Reshaping a minibinder against a RimM domain

A tyrosine sat on a strand of the target, amid histidines and positively charged side chains. That target was a RimM N-terminal domain-containing protein from a Gemmatimonadota bacterium, and its partner was a helical minibinder of 69 residues. Every structure and effect on binding described here came from computation, not experiment.

Target sequence: MAREGRDADRYGALAPQEGRRTRQINASARDARRVVGRLRKPHGQHGEVAVFPLVEKPGTVFVPKARLYVLDEDRKVVAGPLVIARRRSYHREWLLGFEGVTSREAVEAWRDQLVAVDE

Starting binder: RRPDFGEDAEALYEYLDETEDYDEQGRGSAEIHRIAEARGYRLEDMAQDEATRIQEDAAREYLRRRAAQ

This is the structural model for those sequences.
């Protein structure tokens, strides 16, 4: 009775509805985006946001010129590409500013959304 | 009252978030980062848990300076 997530079996009934290998082919072909953080809230008055990283080395991801996309819970892109212009670490979060995004109101709708990079 | 966050970066972060809650000026976060840099650290180049400890110490200094005003 195997129950590993992408466990290579499923047997019996198991179920492939679980992460079986069959689905990975389509996922890698269509959804190239990788979630790298959660945009928790606006920060400051000038369009910066606090992003909680969901990767182990965020300093290699949240770099100037990197392109981020904001996704809703259905994984649809609701904003982006957002091009990082400024970044700094703050506790367990990163404070990011983006080219052309200069007001708190411009980023308020992205509260609690995920951010992803294109690969 | 001035909390002691000796064990948990999230508790310290929650406290800081409340103290800058009203308009999120960003001045406190910038000063905390500046204190850490003045102590010789580049937080982006460090392992996250080590950066968190350095930032906690800087945040305590920031709060200490504010309490003296």
């Amino acid at each position: 009775m195997a129950r590993e997530g992408r466990d290579a079996d499923r047997y019996g009934a198991l179920a492939p509805q679980e992460g079986r290998r069959t689905r990975q082919i389509n996922a890698s072909a269509r959804d190239a985006r990788r979630v790298v953080g959660r945009l928790r809230k606006p920060h400051g008055q000038h369009g910066e946001v606090a992003v909680f990283p969901l990767v182990e080395k965020p300093g290699t991801v949240f770099v100037p010129k990197a392109r981020l996309y904001v996704l809703d819970e259905d994984r649809k892109v609701v904003a982006g590409p957002l091009v990082i212009a400024r970044r700094r670490s703050y506790h367990r979060e990163w404070l990011l500013g983006f080219e052309g995004v200069t007001s708190r109101e411009a980023v308020e709708a992205w509260r609690d959304q995920l951010v992803a990079v294109d690969e | 009252r001035r909390p002691d966050f000796g064990e948990d970066a999230e508790a310290l972060y929650e406290y800081l978030d409340e103290t800058e809650d009203y308009d999120e000026q960003g001045r406190g976060s910038a000063e905390i980062h500046r204190i850490a840099e003045a102590r010789g650290y580049r937080l982006e180049d460090m392992a996250q848990d080590e950066a968190t400890r350095i930032q906690e110490d800087a945040a305590r200094e920031y709060l200490r300076r504010r309490a003296a005003q």

At the start, the target's tyrosine, Tyr90, lay against binder Ser29 and Gln55, while binder Glu10 and Asp17 formed salt bridges with basic target residues. Each variant was compared with the baseline, meaning the best design up to that point.

D45E lengthened an acidic side chain in a binder loop. All told, this variant was predicted to bind more strongly, and it became the baseline. Neither side chain touched the target steadily, so the benefit may have been indirect: binder Gln48 gained a hydrogen bond to target Trp94.

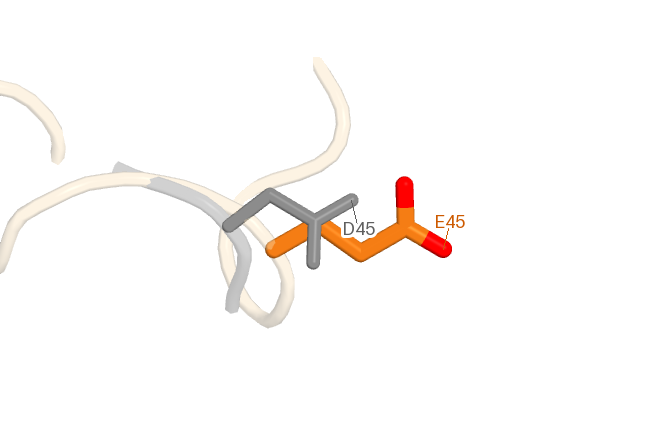
D45E, with the old side chain gray and the new one orange; target residues, blue in close-ups, were too distant to draw. The close-ups each come from a single predicted structure, whose polar contacts are dashed; the discussion ignores those that don't recur across predictions.

I32E put a charge into the binder's second helix. In this model, it appeared to leave the binder far worse at binding. Ile32 had rested against target Tyr90, and the variant had no reliable pose. A carboxylate was probably a poor substitute for hydrocarbon beside that ring.

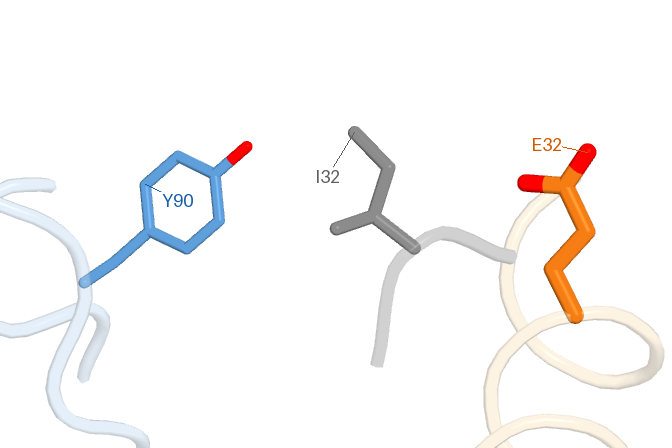
I32E overlaid on the earlier pose, beside target Tyr90.

S29E added an acid to the same helix. Predicted affinity improved greatly, and the replacement was carried forward. Ser29 had hydrogen-bonded to target His43 and Arg88, whereas Glu29 formed a salt bridge with Arg88 and lay against it, Tyr90 and Leu95. Charge pairing plausibly helped, but the pose also shifted, moving binder Tyr22 from target Tyr90 to Gly44 and Gln45.

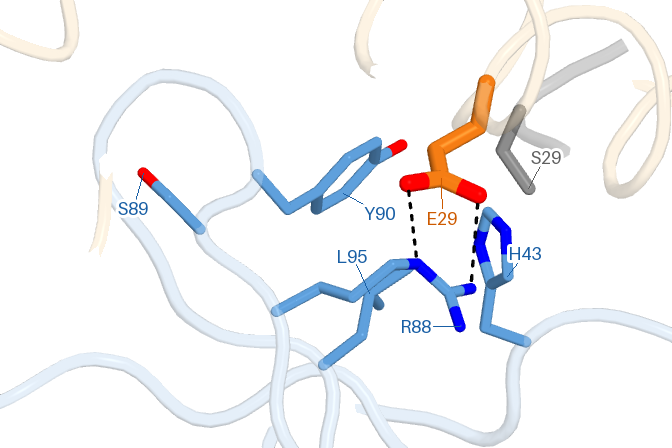
S29E among target His43, Arg88, Tyr90 and Leu95.

E44N neutralized a binder loop residue, and Q48K added a positive charge to the third helix. Relative to the baseline, the pair greatly weakened the modeled association. Asn44 lost the glutamate's packing against target Arg87, Arg88 and Trp94 and its bond to the Ser89 backbone. In a shifted pose, Lys48 merely leaned on target Arg92, where Gln48 had hydrogen-bonded to Trp94 and the His91 and Arg92 backbones. A more positive binder may have suited this basic surface poorly, though neither replacement could be singled out.

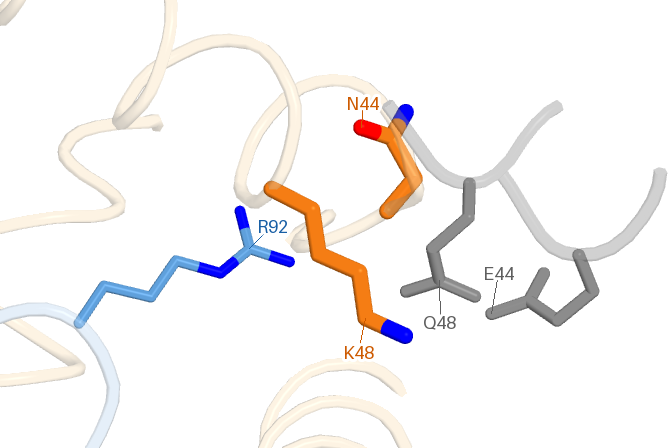
E44N and Q48K, with target Arg92.

With G26D applied to the second helix, binding was expected to stay about the same, and the baseline stood. Gly26 had made no steady contact. Asp26 touched target Gly44, and binder Asp23 gained a hydrogen bond to target Gln45, but repulsion between Asp26 and target Glu48 may have offset these gains.

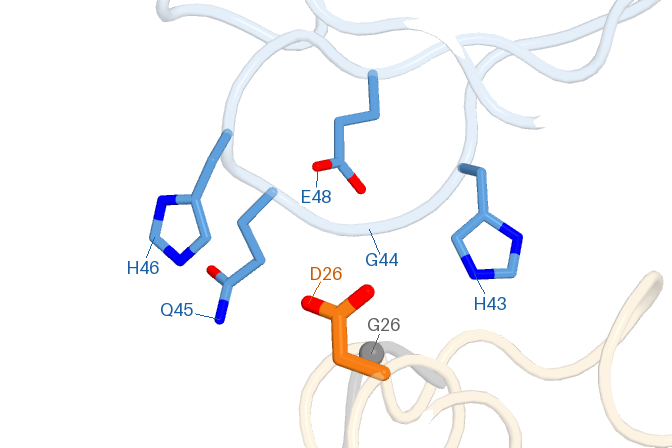
G26D near target Gly44, Gln45 and Glu48.

When Q55L was modeled in the third helix, the complex was strongly destabilized. Gln55 had hydrogen-bonded to target Ser89 and the His91 backbone while touching Tyr90. Leucine, whose side chain cannot form hydrogen bonds, kept only packing against Ser89, and the pose shifted. A branched, nonpolar group seemed ill suited to this polar spot.

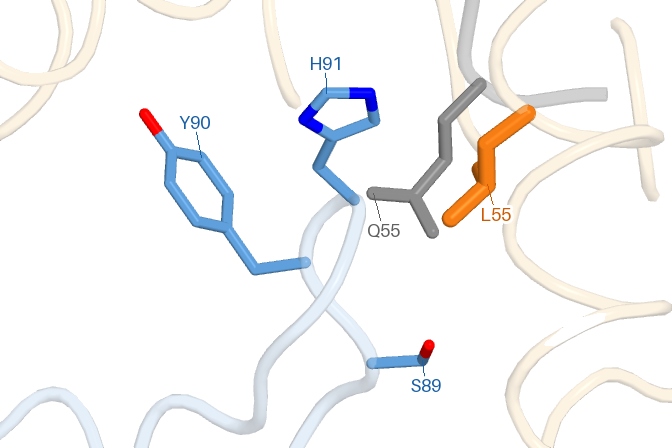
Q55L beside target Ser89, Tyr90 and His91.

Y13F removed a hydroxyl from the first helix. All told, the variant was predicted to bind far more weakly. Tyr13 had nestled against target Tyr90 and His91, and with phenylalanine no dependable pose emerged. The hydroxyl apparently mattered, although those contacts did not explain why.

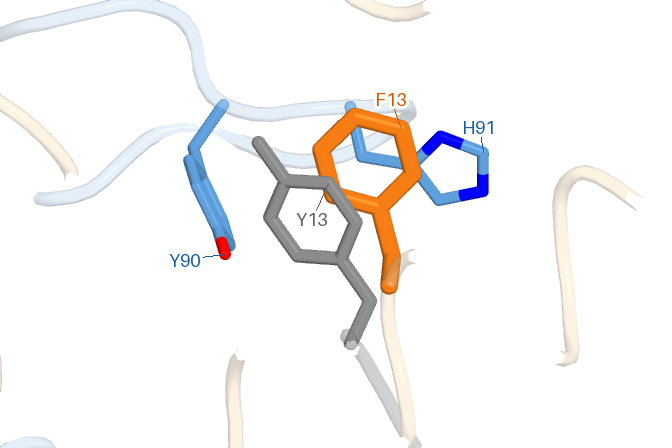
Y13F beside target Tyr90 and His91.

E44H and D49N removed acids from the binder's loop and third helix. In this model, they appeared to leave it far worse at binding, with no trustworthy pose. Glu44 had engaged target Arg87, Arg88, Ser89 and Trp94, while Asp49 had no steady partner. Losing negative charge near the arginines was a plausible cause, but the two effects were not separated.

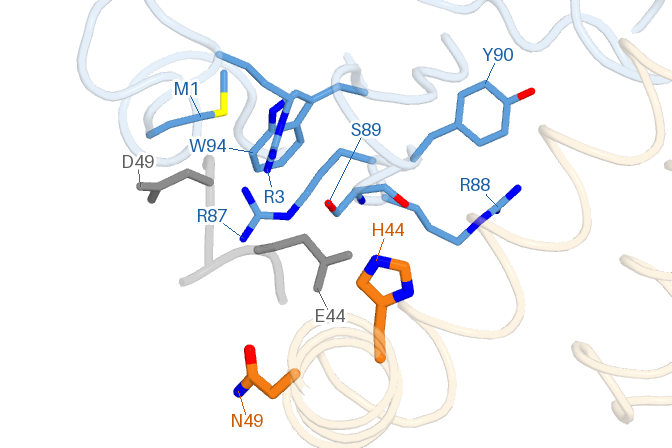
E44H and D49N overlaid on the earlier pose, with target Arg87, Arg88, Ser89 and Trp94.

Y13W enlarged the aromatic ring in the first helix. Predicted affinity fell far below the baseline, and the binder could not be placed with confidence. Since phenylalanine had also failed, an aromatic ring alone seemed insufficient beside target Tyr90 and His91.

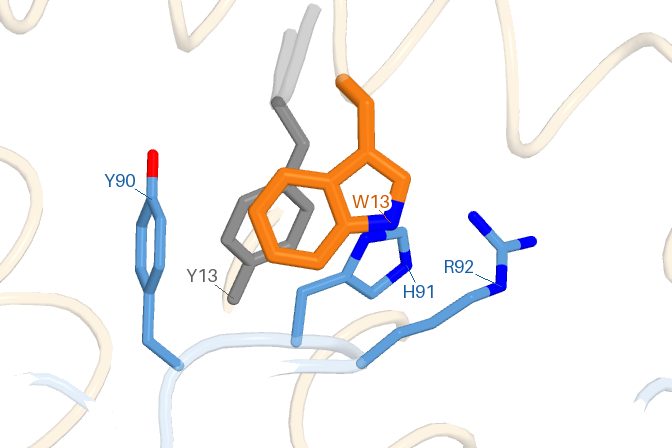
Y13W overlaid on the earlier pose, with target Tyr90, His91 and Arg92.

Relative to the baseline, E56H in the third helix greatly weakened the computed association. Histidine preserved the glutamate's hydrogen bonding and packing with target His91 but lost its salt bridge to Arg92, suggesting that the charge mattered. Binder Gln48 also lost its bond to the His91 backbone.

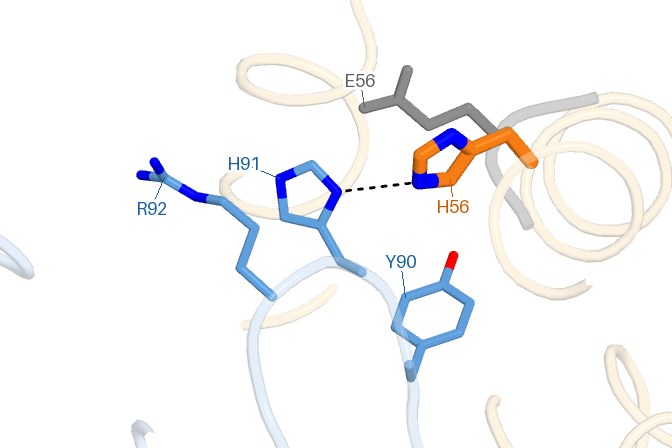
E56H beside target Tyr90, His91 and Arg92.

With Q48N and E56N applied together in that helix, binding was expected to weaken sharply. The shorter Asn48 still bonded to target Trp94 and the Arg92 backbone, but no longer to the His91 backbone. Asn56 kept a hydrogen bond to His91 while losing the packing there and the Arg92 salt bridge. Reduced reach and lost charge could both have contributed.

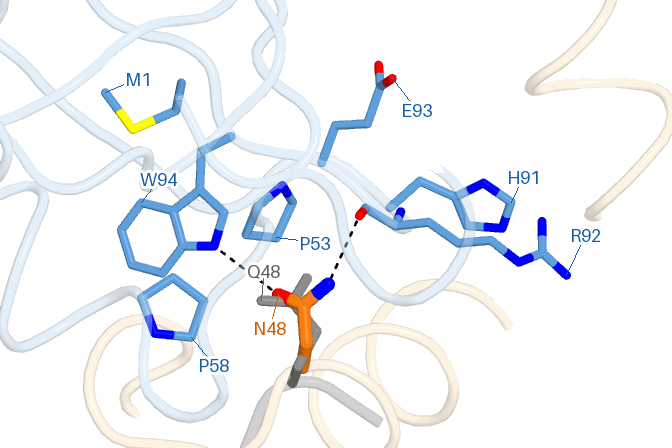
Q48N among target His91, Arg92 and Trp94.

When E29Y was modeled in the second helix, the complex was destabilized. Tyrosine lay against target His43 and Tyr90, giving up the glutamate's contacts with Arg88 and Leu95. Aromatic packing apparently did not repay the loss of a polar partner for Arg88.

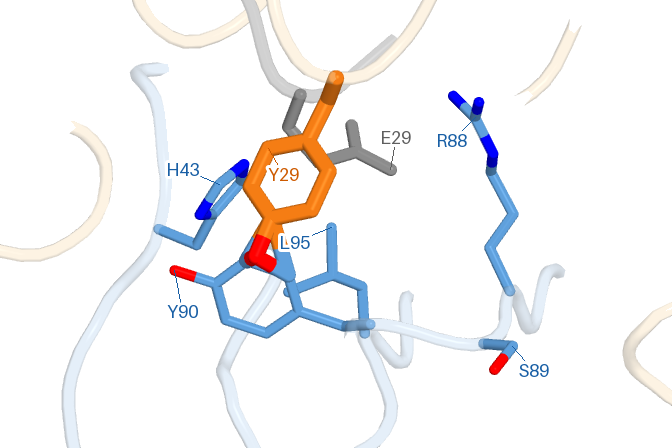
E29Y among target His43, Arg88, Tyr90 and Leu95.

G26D returned alongside E29S, which restored the original serine. All told, this variant was predicted to bind more strongly, and it became the baseline. Ser29 traded the salt bridge for hydrogen bonds to target His43 and Arg88. Asp26, still near target Glu48, touched Gly44 and now bonded to the Gln45 backbone. Binder Glu18 gained a salt bridge to target Lys41, and binder Gln25 gained hydrogen bonds to target His43 and Arg104. Aspartate had made little difference beside Glu29, and serine had been inferior beside Gly26, so the two positions appeared to depend on each other.

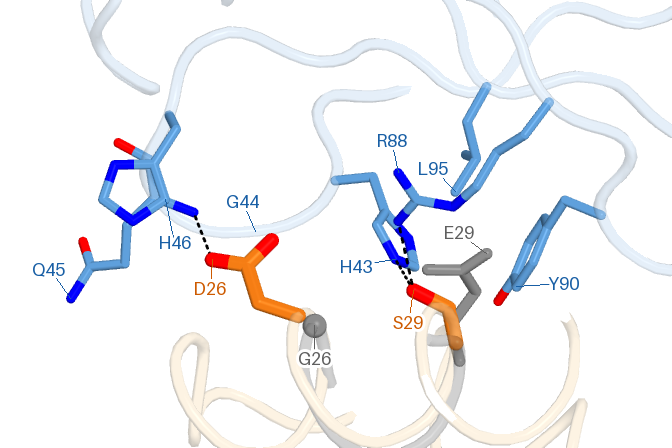
G26D and E29S, with target His43, Gly44, Gln45, Arg88 and Tyr90.

S29Y and A30D changed neighbors in the second helix. In this model, they appeared to leave the binder far worse at binding. Tyr29 pressed against target Arg88, Tyr90 and Leu95 and bonded to the Ser89 backbone, while Asp30 formed a salt bridge with Arg88, which alanine had only grazed. However, the serine's hydrogen bonds vanished, as did the new bonds of binder Glu18 and Gln25. Those losses may have outweighed the local gains.

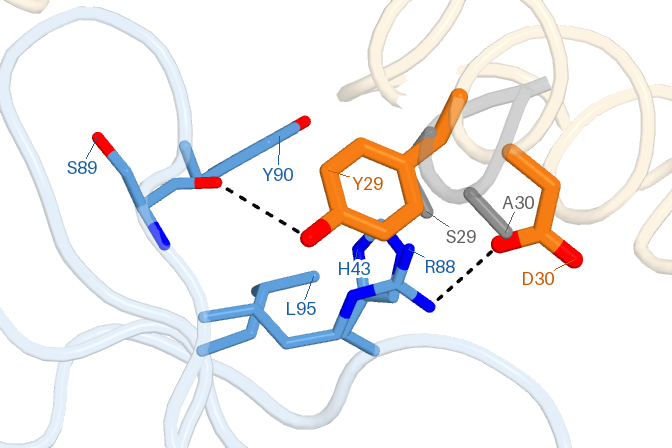
S29Y and A30D among target Arg88, Ser89, Tyr90 and Leu95.

Y13S shrank a side chain in the first helix, and E44M removed a loop charge. Predicted affinity dropped steeply. Ser13 touched target His91 but no longer Tyr90. Met44 retained packing against target Arg87, Arg88 and Trp94, without the bond to the Ser89 backbone. Other contacts rearranged too, and either replacement could have been responsible.

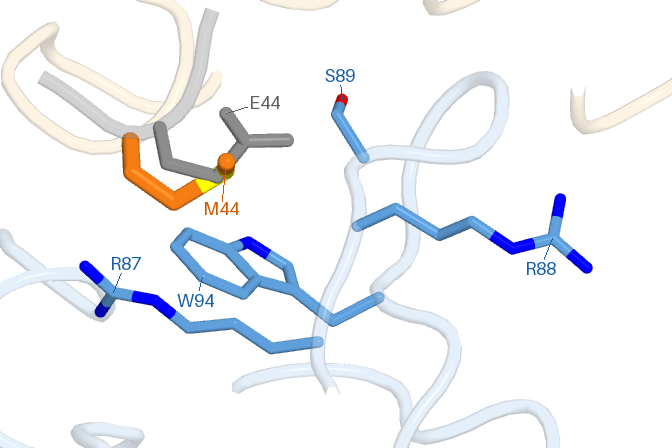
E44M among target Arg87, Arg88, Ser89 and Trp94.

Relative to the baseline, Q55S in the third helix left the modeled association about the same, and it was not adopted. Serine only brushed target Ser89 and His91, while binder Gln48 regained its bond to the His91 backbone and binder Asp17 paired with target Arg10. The glutamine's hydrogen bonds thus seemed dispensable in this setting, so their loss alone might not have explained the leucine result.

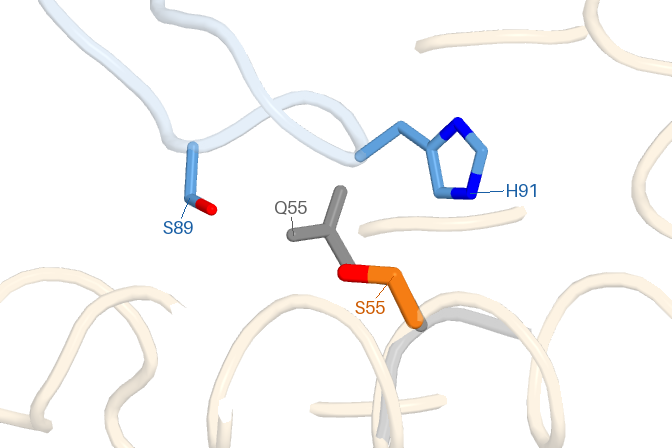
Q55S beside target Ser89 and His91.

The best design overall carried D45E and G26D, with serine back at position 29. It was predicted to bind far better than the starting design, and its interface was modeled with confidence.

Final binder: RRPDFGEDAEALYEYLDETEDYDEQDRGSAEIHRIAEARGYRLEEMAQDEATRIQEDAAREYLRRRAAQ

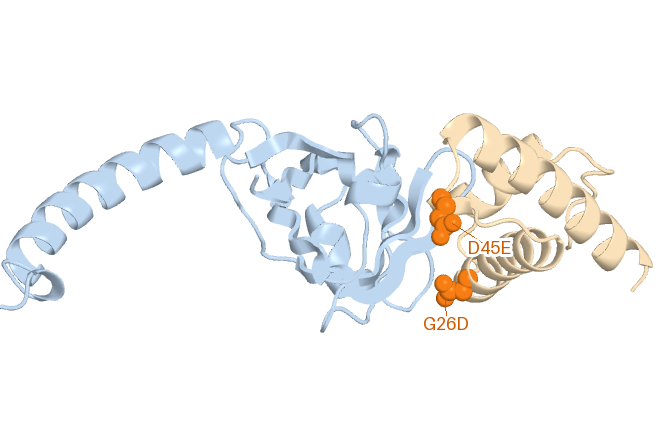
The final complex, with the target pale blue, the binder pale orange and the side chains changed by G26D and D45E as orange spheres.

The predictions favored an acidic, polar binder face wrapped around target Tyr90 and His91. On the binder, that meant tyrosine at 13, nonpolar isoleucine at 32, and Glu10, Asp17 and Glu18 opposite target Arg92, Arg40 and Lys41. They also favored glutamate at 56 beside target His91 and, on the evidence of paired replacements only, Glu44 and Gln48 near target Trp94. Binder position 29 did best with a polar partner for target Arg88: glutamate when 26 was glycine or, better still, serine combined with Asp26. Glu45 helped without steady contact, and position 55 accepted glutamine or serine. The predictions argued against other aromatics at 13, tyrosine at 29, an acid at 32, leucine at 55, and variants that stripped the negative charge from 44 or 56.